The target was a cupin from Micrococcales: MITVTTREDTLLDGSATARFIGDDHGADVSFFWVDAAPGKGPGFHWHPYTETWVVLEGSALLEADGESVDARPGDIVTVGAETVHRFRVTGEGNLRMLCIHASPTMIQTFVDQA

The starting design was an 85-residue minibinder: NQFAGLNKKEKREAMKELERKIDFYAKVAKESGVDTEAFKKHYAKADAYYNELKGAGSGNVSAEELERLDSIIKGMKMELEKAQQ

Predicted starting complex, target first:
Amino acid sequence: MITVTTREDTLLDGSATARFIGDDHGADVSFFWVDAAPGKGPGFHWHPYTETWVVLEGSALLEADGESVDARPGDIVTVGAETVHRFRVTGEGNLRMLCIHASPTMIQTFVDQA
Amino acid sequence: NQFAGLNKKEKREAMKELERKIDFYAKVAKESGVDTEAFKKHYAKADAYYNELKGAGSGNVSAEELERLDSIIKGMKMELEKAQQ
Repeated sequence: MITVTTREDTLLDGSATARFIGDDHGADVSFFWVDAAPGKGPGFHWHPYTETWVVLEGSALLEADGESVDARPGDIVTVGAETVHRFRVTGEGNLRMLCIHASPTMIQTFVDQA
Repeated sequence: NQFAGLNKKEKREAMKELERKIDFYAKVAKESGVDTEAFKKHYAKADAYYNELKGAGSGNVSAEELERLDSIIKGMKMELEKAQQ
């Protein structure tokens, strides 16, 4: 069976970023299809699974576990399970990036003061 | 012991990597508003032990000393993971 969903049907409310939850679509992976302005990005967080970033357009500073990468179009960056990380959009244009979660559900635990 | 068998150059690189982790977890705590006594205790211990080992020469550290420093740093990480939204 082939199932088809569009980016437009998965857009987050009020955002140019789409969210695909694998369990809703019979898939074993989930992803954000990021479209975000300079300076944007989540706070520090982690997952119980790996995350793979594929940069399509723009640039970002990716920080994980004491390392950082200035990621450019064509870069593929993998972050291990249980690794505290984040990204921030850099440069003057929007970042377009796939953030692929190795899970049919998305589990994000953000670091915050208890 | 993940640090067994390292030569002097590899020991120096391991020390640099561990320092980067200390600095990163401290940055994460600062930017995320984590200011618990448990976190600060692990951070102070990691920083003090790192400087002790660096002062004795990063290439001269033992595998056991590197593992001890790594364990203290993992304590910092664990305290960050206890903090959540």

The site on the target was mostly loops, with the hydrophobic F44, W46, V84 and V111 among the charged E63, D65, E82 and R86. The binder met it with helix 1, helix 3 and its C-terminal end. All structures and outcomes described here were computed from models of the interface, and none was measured. Each candidate was made from and compared with the incumbent, the best design up to that point.

The first candidate carried R20K, in helix 1, where the arginine only grazed target G66. Predicted binding was essentially unchanged, and the start remained the incumbent. The lysine rested against G66, while binder E17 came near the like-charged target E67.

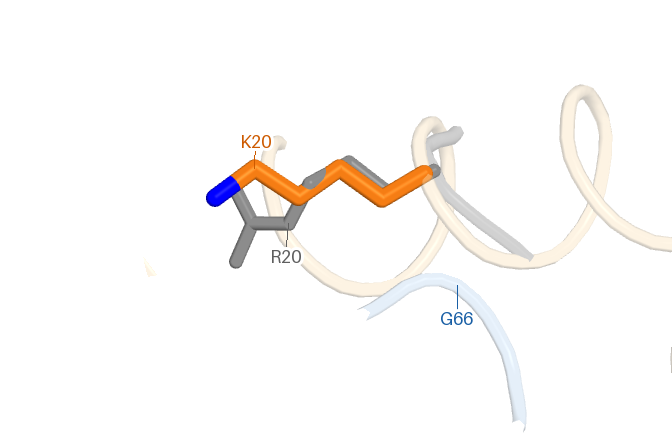
R20K beside target G66, with the old side chain gray, the new one orange and target residues blue. Throughout, dashed lines are the polar contacts of just the one model drawn; the text counts only contacts that most of the models share.

F24Y added a hydroxyl to a helix 1 ring that lay against target F44, V84 and the stretch from E63 to G66. Predicted affinity decreased. The candidate could not be placed reliably, so it is only an inference that the niche suited the extra polar group poorly.

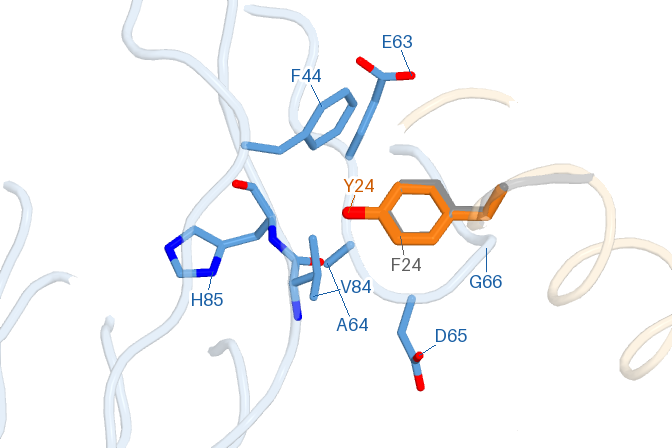
F24Y laid onto the incumbent's pose, among target F44, E63 to G66 and V84.

In helix 3, K77E replaced a lysine that hydrogen-bonded to the backbone of target E82. The substitution was predicted to impair binding, and no dependable pose emerged. Glutamate cannot donate that bond, and its charge was probably unwelcome beside an acidic residue.

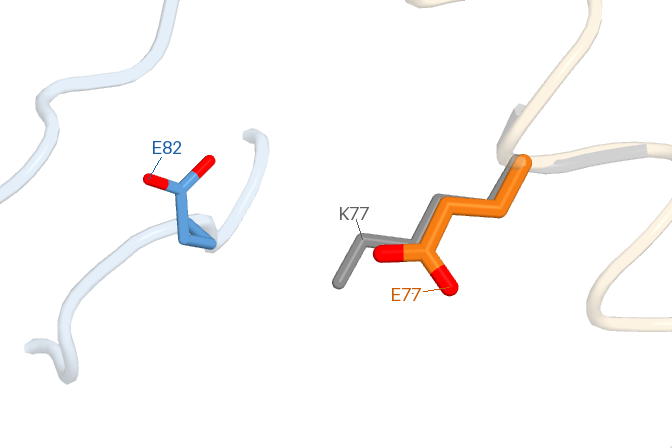
K77E laid onto the incumbent's pose, beside target E82.

E31V changed a helix 1 glutamate that touched target F44 and formed a salt bridge with target R86. Predicted affinity held level, and the incumbent stayed. Valine kept the F44 contact without the bridge, suggesting that the ion pair contributed little on balance.

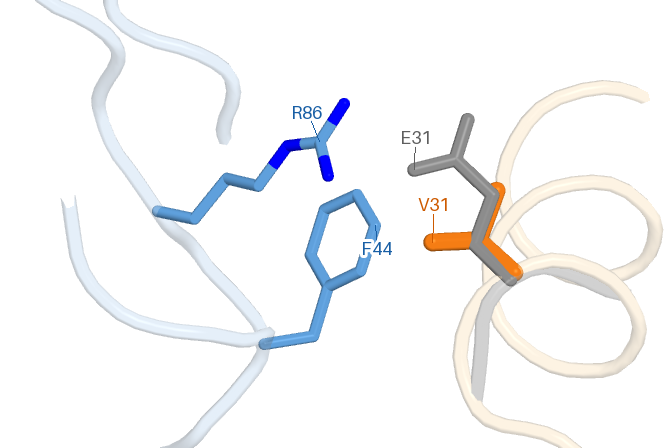
E31V with target F44 and R86.

F24L put an aliphatic side chain in place of the ring lying against target F44, V84 and E63 to G66. Predicted binding was weaker. The pose was uncertain, but hydrophobicity alone seemed insufficient, perhaps because leucine lacks the ring's broad, flat face.

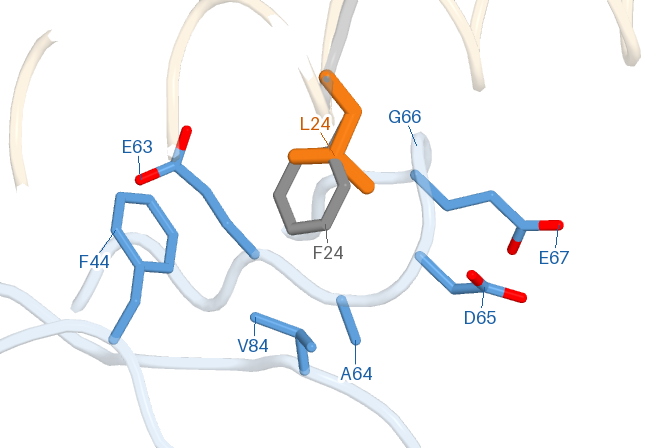
F24L superimposed on the incumbent's pose, with target F44, E63 to E67 and V84.

At the end of helix 3, Q84G removed a side chain that leaned on target T109. Predicted affinity increased, and this candidate became the incumbent. The glycine made a backbone-to-backbone hydrogen bond with target V111, plausibly because its small size and flexibility let the chains approach closely.

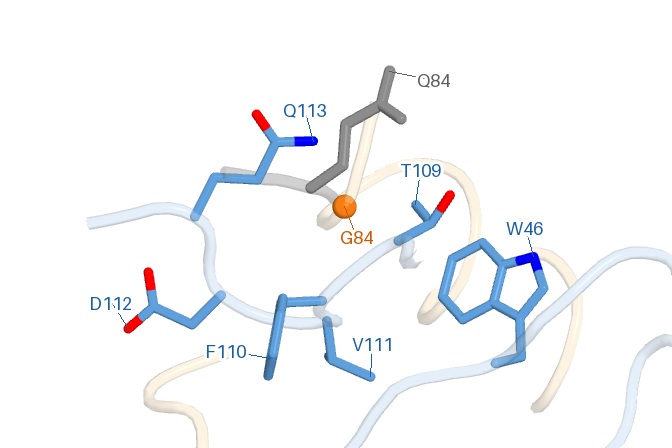
Q84G with target W46 and T109 to Q113.

F24Y was then tried on the Q84G background, where the phenylalanine still contacted target F44, V84 and E63 to G66. Here predicted binding was much weaker. Again there was no trustworthy pose, consistent with a hydroxyl being hard to accommodate.

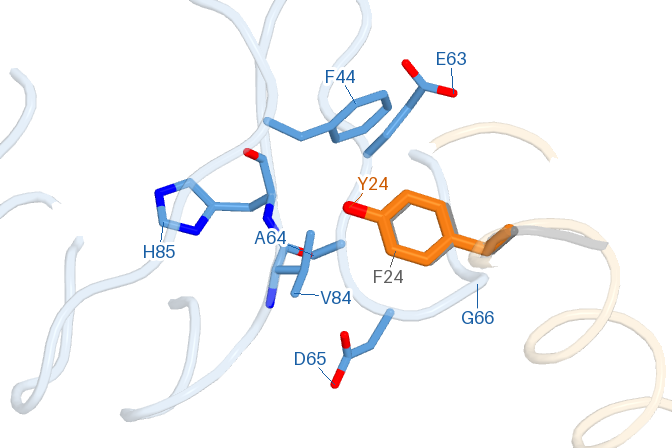
F24Y laid onto the Q84G design's pose, among target F44, E63 to G66 and V84.

L80V shortened a helix 3 side chain that sat against target V111. Predicted affinity rose sharply, and the substitution was carried forward. The valine only brushed target V84 and V111, and binder G84 lost its backbone hydrogen bond. However, binder K21 gained a salt bridge with target D65, and binder V34 reached target V111. The smaller residue may have let the whole binder settle differently, with the benefit appearing elsewhere.

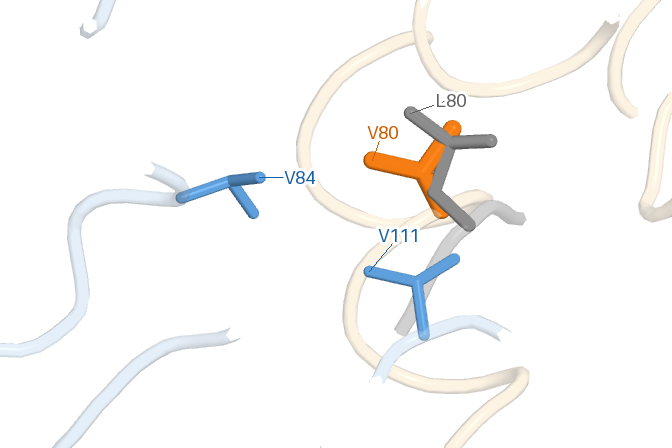
L80V with target V84 and V111.

G84T restored a side chain where the binder's glycine now skimmed target T109, F110 and V111. This was expected to reduce affinity. Threonine made fuller contact with those residues, and binder G33 and V34 engaged target Q113 and D112, respectively. Meanwhile binder S32 lost its contact with D112, and binder E81 its backbone hydrogen bond to target W46. As with glutamine, bulk here may have hindered the best seating.

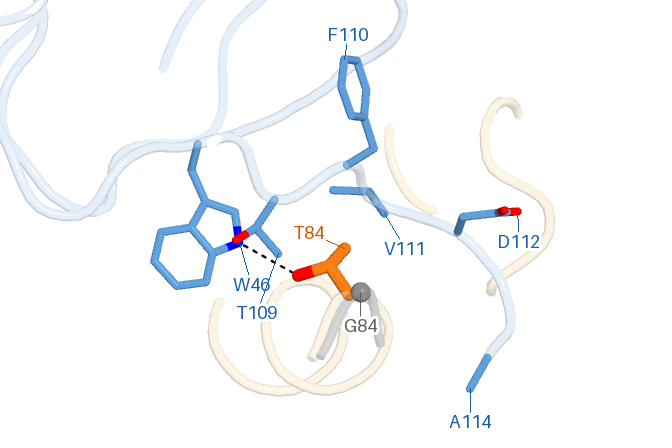
G84T with target W46, T109 to D112 and A114.

In helix 1, V28W enlarged a valine nestled among target F44, V84 and V111. Predicted affinity fell steeply. No convincing arrangement of the complex was found, and the indole was probably too large for the space.

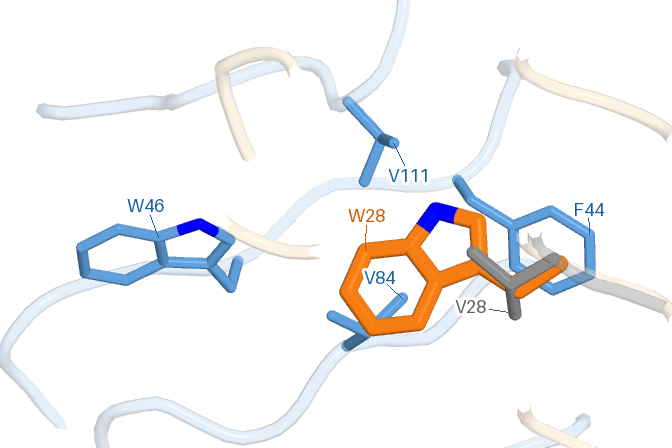
V28W laid onto the incumbent's pose, with target F44, W46, V84 and V111.

R20K came up again, with the arginine now resting against target G66. Predicted binding scarcely moved, so arginine stayed. Lysine made the same contact, and binder Y25 settled against target D65. Either long, basic side chain appeared adequate.

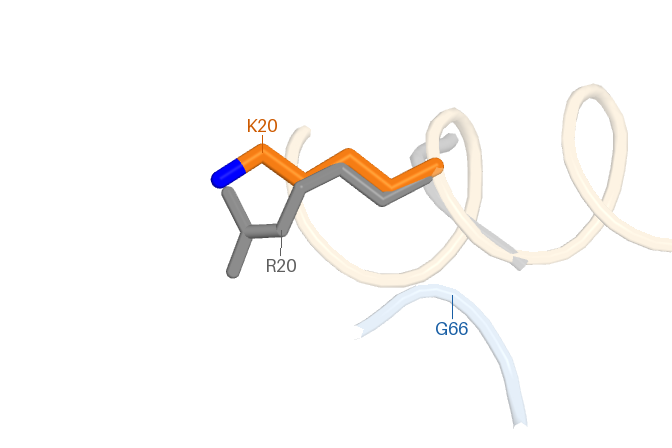
R20K next to target G66.

E81M replaced a helix 3 glutamate that touched target W46 and V84 and had a backbone hydrogen bond to W46. It was predicted to improve binding and joined the incumbent. Methionine preserved the bond and lay against target W46 and E82, while binder Y25 gained contact with target V84 and binder V34 left target V111. A neutral, flexible side chain likely suited the tryptophan and avoided repulsion from E82.

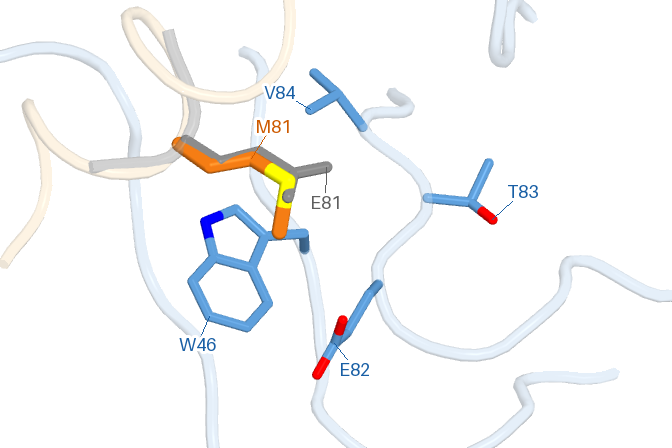
E81M with target W46, E82, T83 and V84.

K21N altered the helix 1 lysine that formed a salt bridge with target D65. Predicted binding weakened. Asparagine, shorter and uncharged, hardly reached target D65 and G66, and binder Y25 traded contact with target V84 for D65. Binder K77 picked up a bridge to D65, apparently without making up the loss.

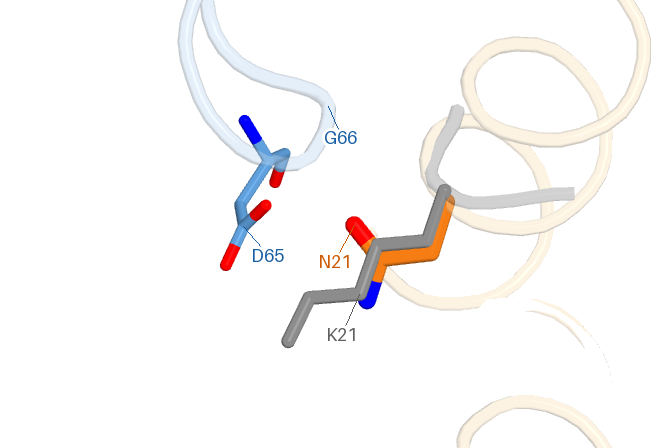
K21N with target D65 and G66.

K77R exchanged one basic residue for another at the hydrogen bond to the backbone of target E82. Predicted affinity was about the same, and lysine was retained. Arginine made the same bond, as one would expect of another long donor.

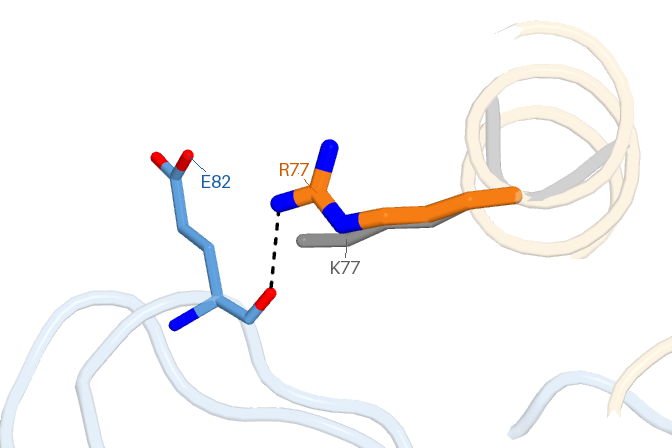
K77R beside target E82.

F24H offered a smaller, polar ring in place of the phenyl contacting target F44, V84 and E63 to G66. The result was a decrease in predicted affinity. Histidine hydrogen-bonded to the backbone of target D65 and V84 but no longer nestled against E63 or V84. Those bonds probably did not repay the lost packing and the cost of burying polar atoms.

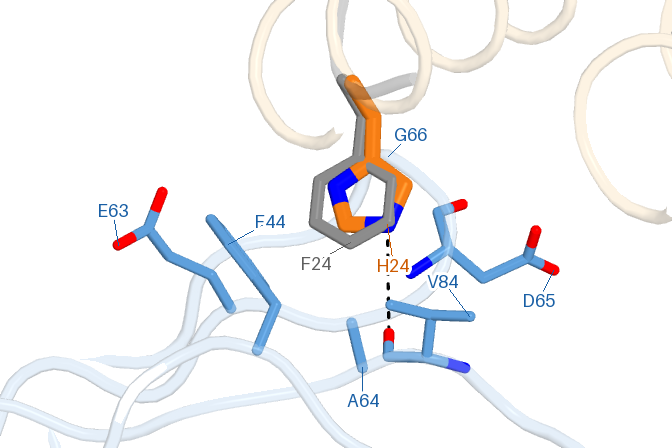
F24H among target F44, E63 to G66 and V84.

K77N put a short amide where the lysine bonded to the backbone of target E82. It was expected to reduce affinity. Asparagine lost the bond and merely grazed target V84, while binder Y25 left that valine and binder V34 regained target V111. Taken with glutamate and arginine, this suggested a need for reach, positive charge or both.

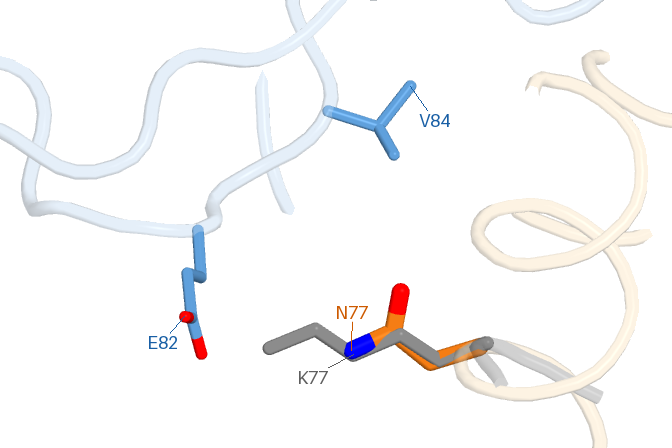
K77N with target E82 and V84.

V28M lengthened the valine seated among target F44, V84 and V111. Predicted binding was far weaker. Methionine touched the same residues and binder V34 reached V111, but binder F24 and Y25 both lost contact with target V84. The extra length seemingly wedged its neighbours away, in keeping with the tryptophan result.

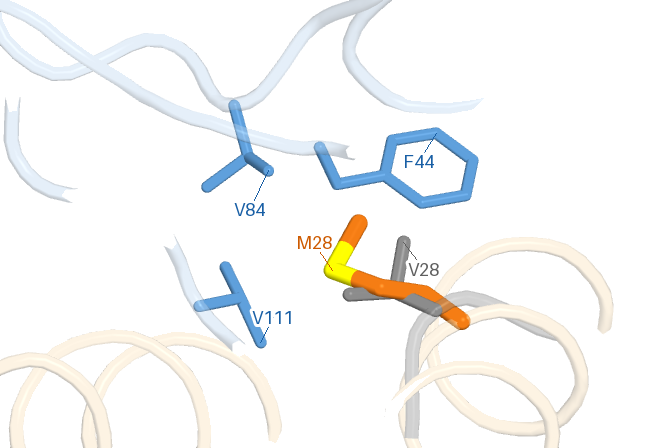
V28M with target F44, V84 and V111.

The best design overall combined L80V, E81M and Q84G. Its interface was modelled with confidence, and its predicted binding was far stronger than that of the start.

Its sequence was: NQFAGLNKKEKREAMKELERKIDFYAKVAKESGVDTEAFKKHYAKADAYYNELKGAGSGNVSAEELERLDSIIKGMKMEVMKAGQ

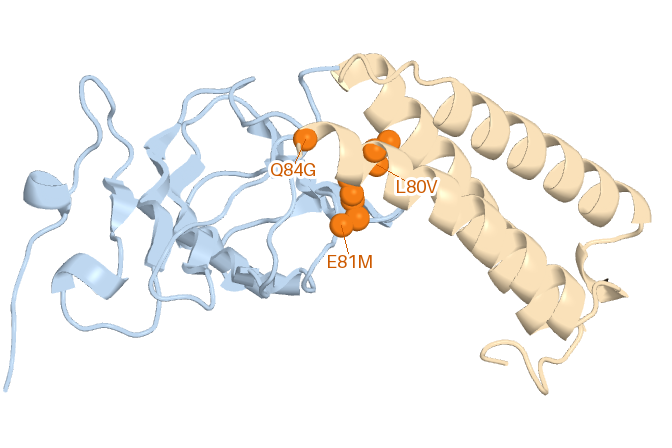
The final complex, with the target pale blue, the binder pale orange and side chains that differ from the start as orange spheres.

Against this target, the predictions favored a binder whose helix 1 fitted closely against target F44 and V84. That meant phenylalanine at binder position 24, in preference to tyrosine, leucine or histidine, and a compact valine at 28, where larger residues were very costly. They also favored long, basic side chains facing the acidic loops: lysine at 21 for target D65, and lysine or arginine at 77 for the backbone of target E82. Asparagine at either position, or glutamate at 77, was best avoided.

Toward the end of helix 3, the predictions preferred the smaller valine at 80, glycine at 84, and methionine over glutamate at 81, beside target W46 and E82. Binder positions 20 and 31 tolerated the substitutions tried, whereas added bulk at 28 or 84 lowered predicted affinity even when the new side chain kept or extended its own contacts.